Client: What is the target?

Consultant: It is peflin from Anaeramoeba, or possibly one domain of that protein. The site is a mostly helical surface, with nonpolar side chains among polar and charged ones.

Client: The target sequence is: MQQQQQQQQQMFLQLQMWFQAVDTDKSGLVEPEELVRALSQGGYKFSISTASLLIKMFDQNKKGAVNFQEFIPLYQFITQMQQSFYNVDRDKGGTIDFNELATALQYSGFQFPPNVVQELAKRFGKNGQILLDGWISLCAFLGHVRTLFVYYDTDKDGRITLDFNSFVMLAAMLQ

The starting design, a 65-residue minibinder, is: GAAALAEDVREFIRRARATGSPRERFRLSFLVIQYKGAVLLAAEDEDDEELGQEIRQETLEYFLQ

Backbone model:
Amino acid sequence: MQQQQQQQQQMFLQLQMWFQAVDTDKSGLVEPEELVRALSQGGYKFSISTASLLIKMFDQNKKGAVNFQEFIPLYQFITQMQQSFYNVDRDKGGTIDFNELATALQYSGFQFPPNVVQELAKRFGKNGQILLDGWISLCAFLGHVRTLFVYYDTDKDGRITLDFNSFVMLAAMLQ
Amino acid sequence: GAAALAEDVREFIRRARATGSPRERFRLSFLVIQYKGAVLLAAEDEDDEELGQEIRQETLEYFLQ
């Protein structure tokens, strides 16, 4: 209890320092490039593309950026995804293979048939190996996909029917 | 609509706080984020917008604990 409370206080102060260090114009908003720099101080090596997907998940006002209040849950999400990656990386080599990816996805609430896992591995991995950056990007992508799916799936039957205009809108929102 | 999705978010938070399983807590935390996003997208009127702000705050408090 005391250790957990002390750890949480240190995380909050650390996040304030990182956020302030990259918010050089004092706008109170962090854009994808600034997010990459803020997280690099914690040892994360994320692409701008990954940072953009993460911001999309937490930027509810569609500003293209996150304020500090939004940055907190964004960082907590990253730490949880990192823990999931670490738990399936048996040799701690910093990469996960196709079977480990399927396991990590299942633990995250996604049970896909092998052909879907294979396509995700192609998009977010390299030569059959997925790095932490690729895993975080995939999680951010799938989180965004599910947000849109549950929004359209108003009767919660696991299916959506879209006319062409709605399909174009969905595709545009996924970019 | 927004009210039904907000109830889903609150249930996911409740379950995430109750579970002793780190795996289940992560899965539920991920659902919290996803369904919160859907609540905000589904907002159609002032009551929905107020509910969305409540859910944003509740989600933040959950992740800060």

How do they meet?

Consultant: The binder's second helix runs across target M57, F58, F77, M81 and F110, and on past G143, R146, V150 and Y151. Its third helix lies near target Q69, I72, P73 and Q76, and its first reaches K156. None of these binders has been made or assayed, so every structure and outcome is computed.

Client: Each candidate is built on the best design so far, the incumbent. What happens with F30Y and A38L together? In the binder's second helix, F30 lies against target F77, F110, C139 and G143, and A38 against V150 and Y151.

Consultant: The pair brings a large predicted loss, with no reliable placement on the target. Tyrosine adds a hydroxyl in largely nonpolar surroundings, and leucine needs more room than alanine. Either could be responsible.

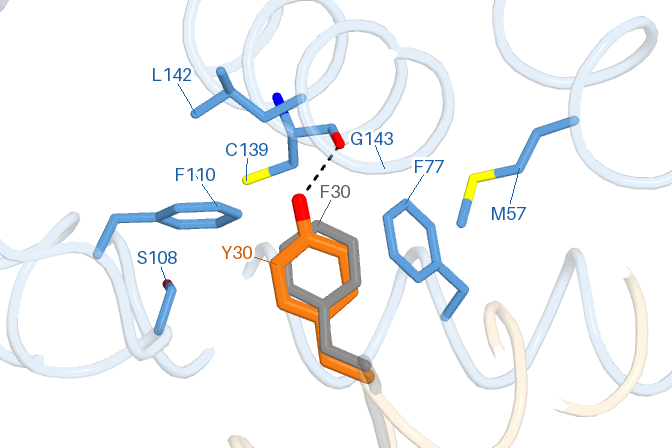
F30Y beside target F77, F110, C139 and G143, with the old side chain gray, the new one orange and target residues blue, as in all the close-ups. Each close-up shows one of several predicted models, with close polar atoms joined by dashes; only those that persist from model to model count as bonds in the text.

Client: What about Y35Q? That second-helix tyrosine rests on target V150.

Consultant: It ranks lower, and its binding arrangement is uncertain. A flexible, polar glutamine probably covers valine less well than an aromatic ring does.

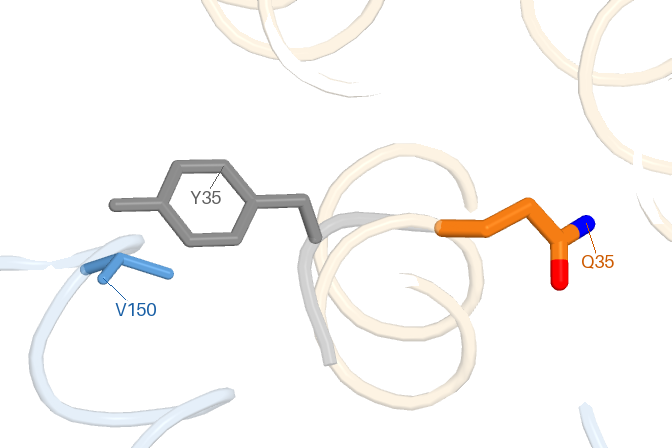
Y35Q near target V150, with the variant overlaid on the earlier design's pose.

Client: L5, in the binder's first helix, only grazes target V150. How does L5E fare?

Consultant: It is a much poorer predicted binder, with no dependable pose. So light a contact hardly explains that. The leucine may support the binder's own fold, or a charge may be unwelcome there.

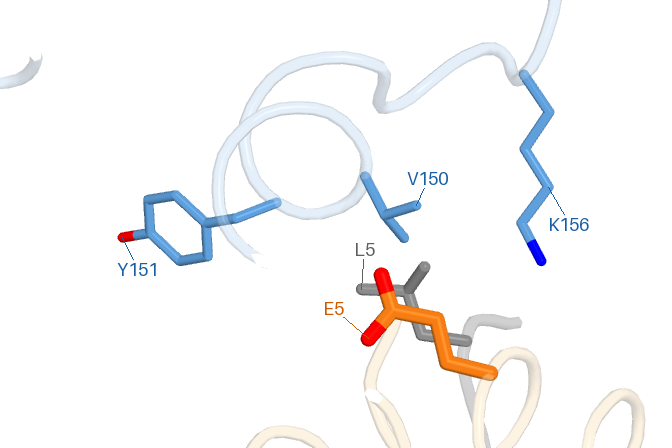
L5E with target V150, Y151 and K156.

Client: And I33W? This isoleucine in the second helix sits against target M57, F58 and F77.

Consultant: It is predicted to bind more weakly. The tryptophan keeps M57 and F58, trades F77 for P73, and hydrogen-bonds to the M57 backbone. Binder F30 also loses target C139. The bulky ring seems to disturb nearby packing by more than its hydrogen bond repays.

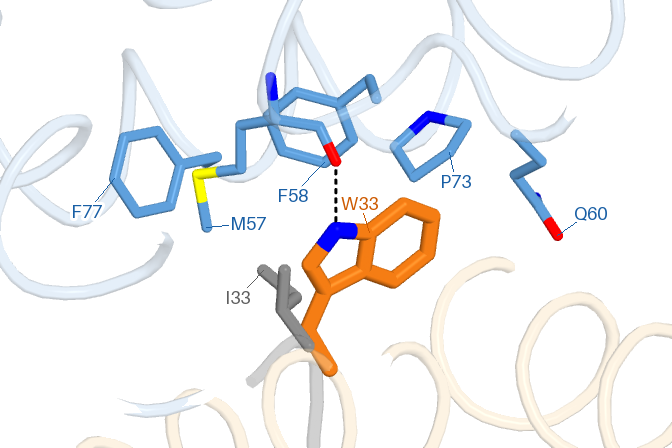
I33W among target M57, F58, P73 and F77.

Client: What does R23N do? The arginine, early in the second helix, leans on target Y107.

Consultant: It gives a predicted gain, so the incumbent now carries N23. Asparagine leans on the same tyrosine, and the contacts do not explain the improvement.

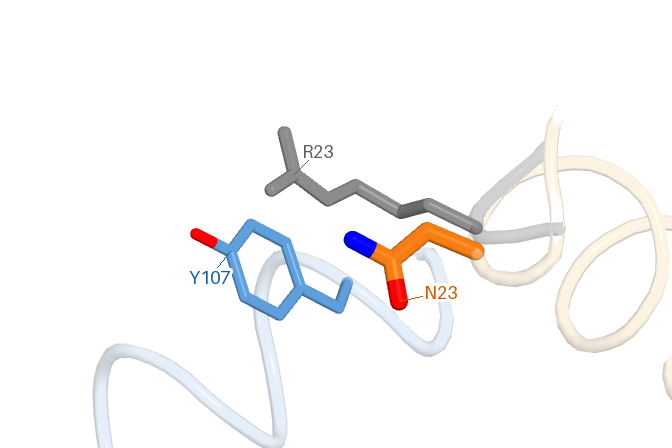
R23N next to target Y107.

Client: One helical turn along, binder F26 touches target F77, Q80, M81, S84 and S108. How does F26M compare?

Consultant: That candidate ranks lower. Methionine retains M81 and S84 and reaches Y107, but gives up F77, Q80 and S108. Binder L31 and L41 pick up target R146 and M173, respectively, without making up the difference. A thin, flexible chain probably fills this spot less well than a flat ring.

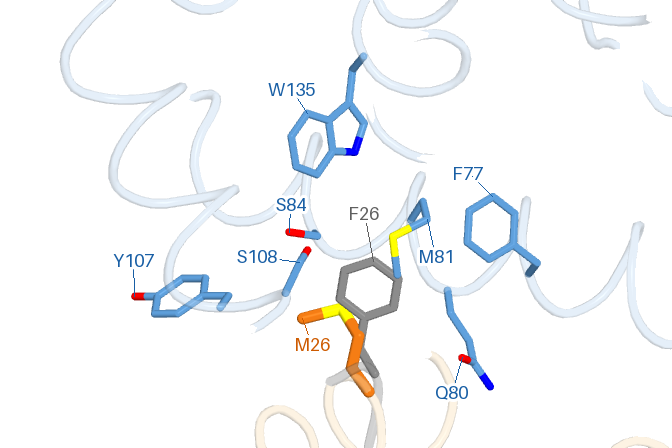
F26M with target F77, Q80, M81, S84, Y107 and S108.

Client: Suppose F30H is paired with A38Q. In the incumbent, F30 meets target M57, F77, S108, F110, C139 and G143, while A38 meets V150 and Y151.

Consultant: The predicted loss is large, and the binder has no convincing position on the target. Both mutations put polar groups against mostly nonpolar surfaces, and glutamine adds bulk too. Their effects cannot be separated.

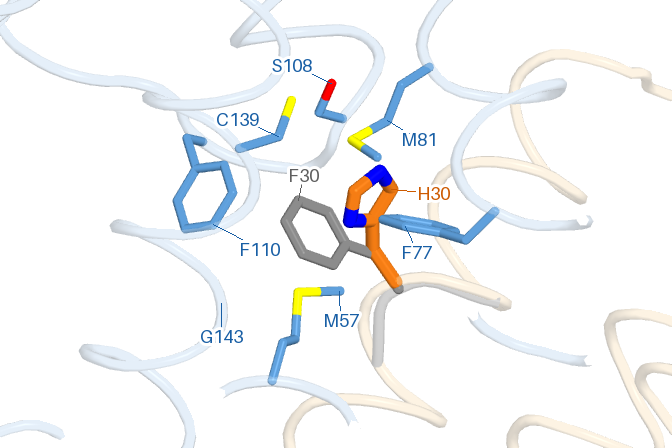
F30H among target M57, F77, M81, F110 and C139, with the variant superimposed on the earlier design's pose.

Client: What about F26L, replacing the ring that touches target F77, Q80, M81, S84 and S108?

Consultant: This is a poorer predicted binder. Leucine holds only Q80 and M81. Together with the methionine result, this suggests that being hydrophobic is not enough here, and that the ring's breadth matters.

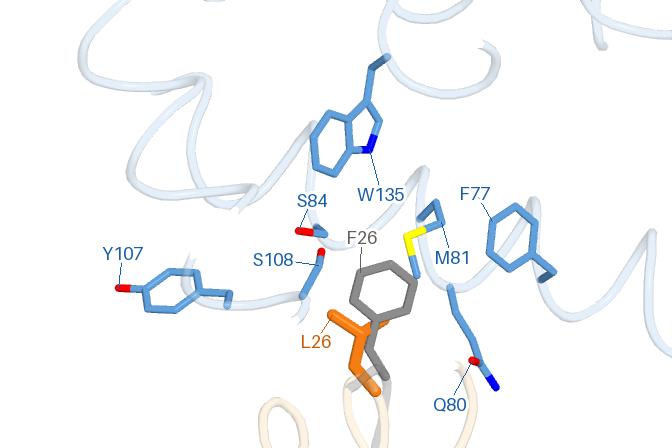
F26L with target F77, Q80, M81, S84 and S108.

Client: In the first helix, binder D8 forms a salt bridge with target K156. What follows from D8Q?

Consultant: Binding is predicted to weaken. Glutamine only brushes the lysine and has no negative charge to pair with it, so the missing salt bridge is the likely cause.

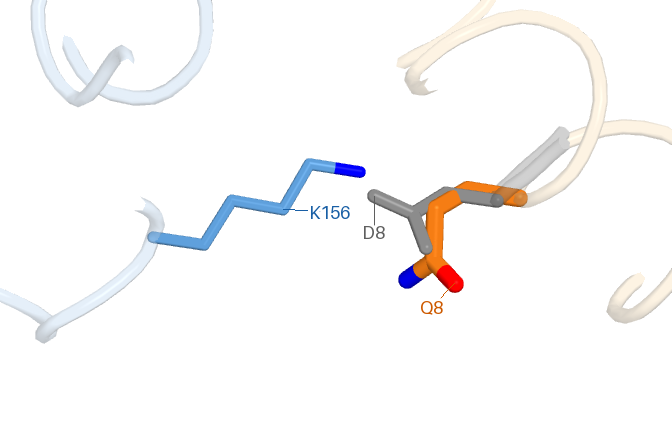
D8Q opposite target K156.

Client: How about F63S, in the third helix? F63 lies on target P73 and Q76, and has a hydrogen bond to Q76 involving backbone.

Consultant: It ranks higher, and S63 joins N23 in the incumbent. The hydrogen bond survives, though the ring's packing goes. Elsewhere, binder F30 gains target M81, binder K36 meets Q60, and binder D45 hydrogen-bonds to Y151. Binder N23, F26 and F30 loosen from target Y107, F77 and C139, respectively. Removing the ring may let the binder settle differently across the site.

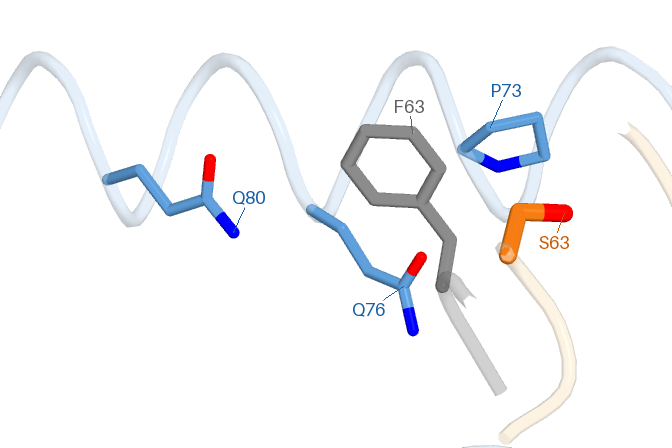
F63S near target P73, Q76 and Q80.

Client: What of A38Q with L41E? Both are in the second helix, where A38 touches target V150 and Y151, and L41 touches Y151.

Consultant: The candidate ranks far lower, and no trustworthy pose emerges. An amide and a charge probably suit this valine and tyrosine surface poorly. Every candidate that enlarges A38 has suffered, but each has another mutation, so the case for alanine is only suggestive.

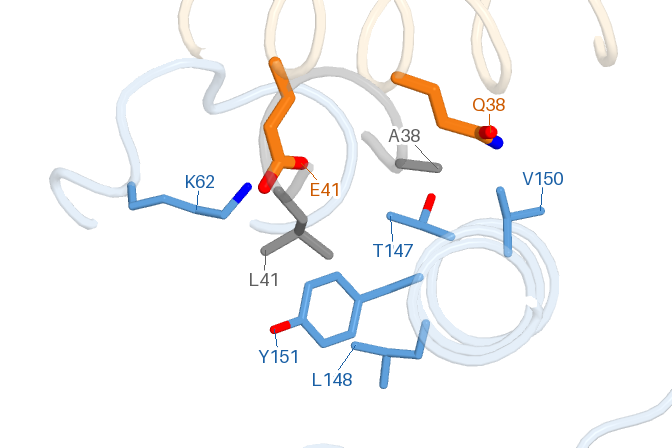
A38Q and L41E around target T147, L148, V150 and Y151.

Client: And I33V with Q34N? Binder I33 now contacts target M57 and F58. Q34 sits against G143 and R146, hydrogen-bonds to R146, and has a backbone-mediated hydrogen bond with T147.

Consultant: Together they are predicted to bind more tightly, and both are carried forward. Valine keeps M57 and F58. Asparagine keeps the glutamine's contacts and adds a hydrogen bond to the G143 backbone. Binder L31 gains target R146, while binder K36, A38 and D45 give up contacts with Q60, V150 and Y151, respectively. Shorter side chains may allow a snugger fit, but neither mutation can be credited alone.

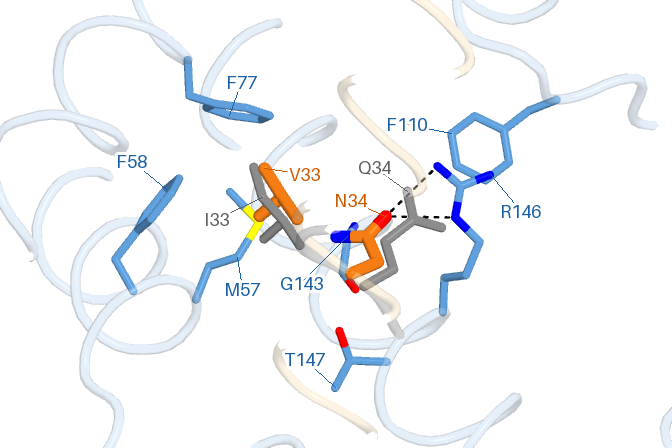
Q34N and I33V with target M57, F58, G143, R146 and T147.

Client: Binder N23 is now only just in reach of target Y107. What does N23R do?

Consultant: The ranking is essentially unchanged, so the incumbent keeps N23. Arginine restores fuller contact with Y107 to no clear benefit. The earlier advantage of asparagine may depend on the rest of the design.

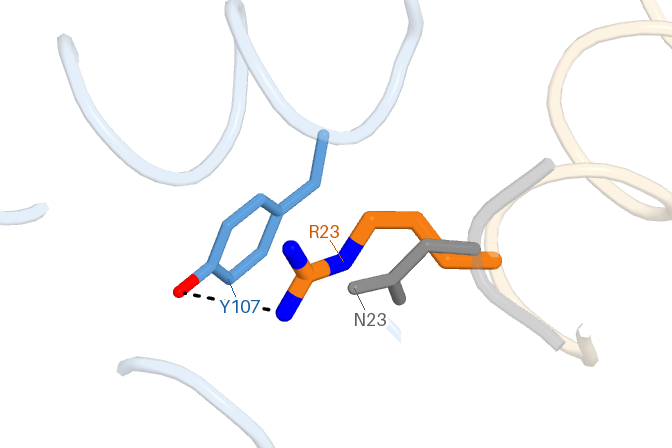
N23R alongside target Y107.

Client: K36, in the binder's second helix, makes glancing contact with target Q60. How does K36Q turn out?

Consultant: It is a better predicted binder and becomes the incumbent. Q36 hydrogen-bonds to Q60, and binder D45 regains its hydrogen bond to target Y151 and rests against it. An amide can both donate and accept hydrogen bonds, which may make it a better partner for glutamine than lysine is.

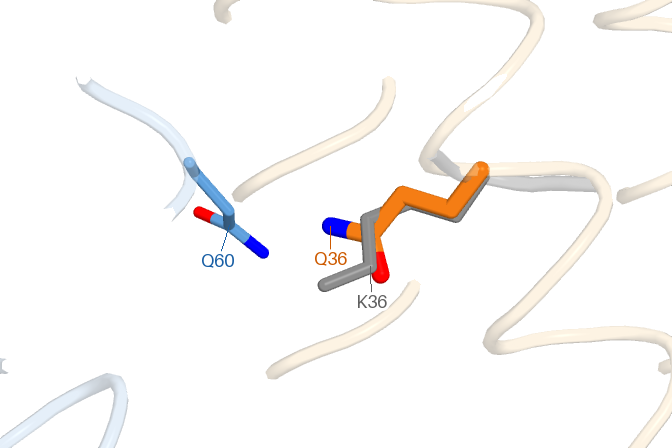
K36Q facing target Q60.

Client: What about F30I on its own? Binder F30 is currently nestled among target F77, M81, S108, F110, C139 and G143.

Consultant: That is a predicted loss. Isoleucine merely skims M81, S108 and R146, and is probably too short to fill the pocket. This isolates a preference for phenylalanine over isoleucine, though it does not settle the earlier paired mutations.

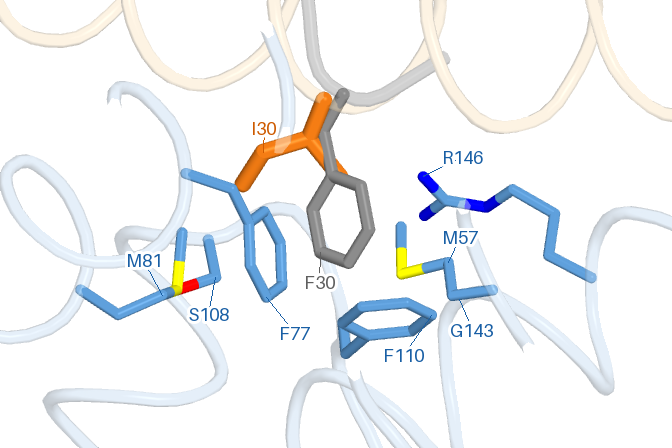
F30I amid target F77, M81, S108, F110, G143 and R146.

Client: And V33L, where the binder's valine sits against target M57 and F58?

Consultant: It is predicted to bind far more weakly. Leucine touches the same residues, and binder S63 gains a hydrogen bond to target Q76, but binder D45 loses Y151 and binder L64 loses I72. Valine and isoleucine branch next to the backbone, whereas leucine and tryptophan carry their bulk farther out and may shift the helix. The contacts do not fully explain so large a drop.

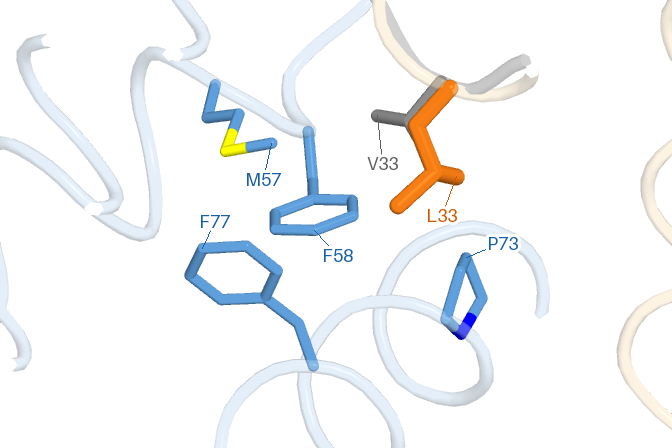
V33L with target M57, F58, P73 and F77.

Client: Which design is best overall?

Consultant: The one carrying R23N, I33V, Q34N, K36Q and F63S. It ranks far higher than the start, and its interface is predicted with confidence.

Its sequence is: GAAALAEDVREFIRRARATGSPNERFRLSFLVVNYQGAVLLAAEDEDDEELGQEIRQETLEYSLQ

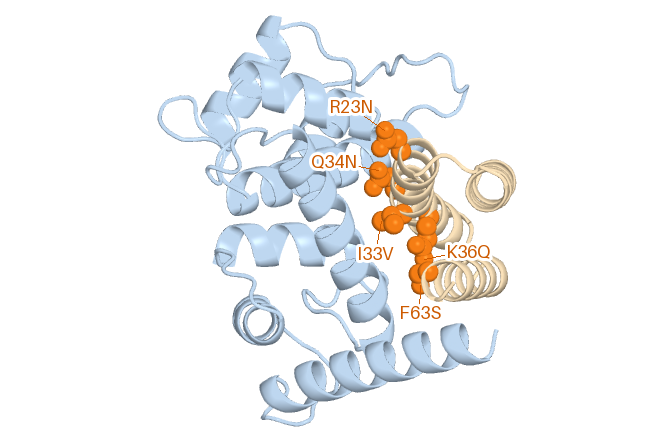
The whole final complex, with the target pale blue, the binder pale orange and side chains that differ from the start as orange spheres.

Client: So what does this target want from a binder?

Consultant: The predictions favor an interface carried by the second helix. They prefer phenylalanine at binder position 26, against target Q80, M81 and S108, and at 30, in the pocket around F77 and F110. Position 33 suits a compact residue branched near the backbone, facing M57 and F58. In the best design that is valine, paired with N34, which hydrogen-bonds to G143, R146 and T147. Glutamine at 36 partners Q60.

Over target V150 and Y151, they favor keeping binder Y35 and, less certainly, a small A38 and a nonpolar L41. On the other helices, they prefer an acid at binder position 8 for target K156, leucine over glutamate at 5, and serine over phenylalanine at 63. Position 23 shows no consistent preference.

The predictions argue against aliphatic replacements for the rings at 26 and 30, leucine or tryptophan at 33, and removing the charge at 8. They also caution against new polar groups or extra bulk at 30, 38 and 41, although that evidence comes only from paired mutations.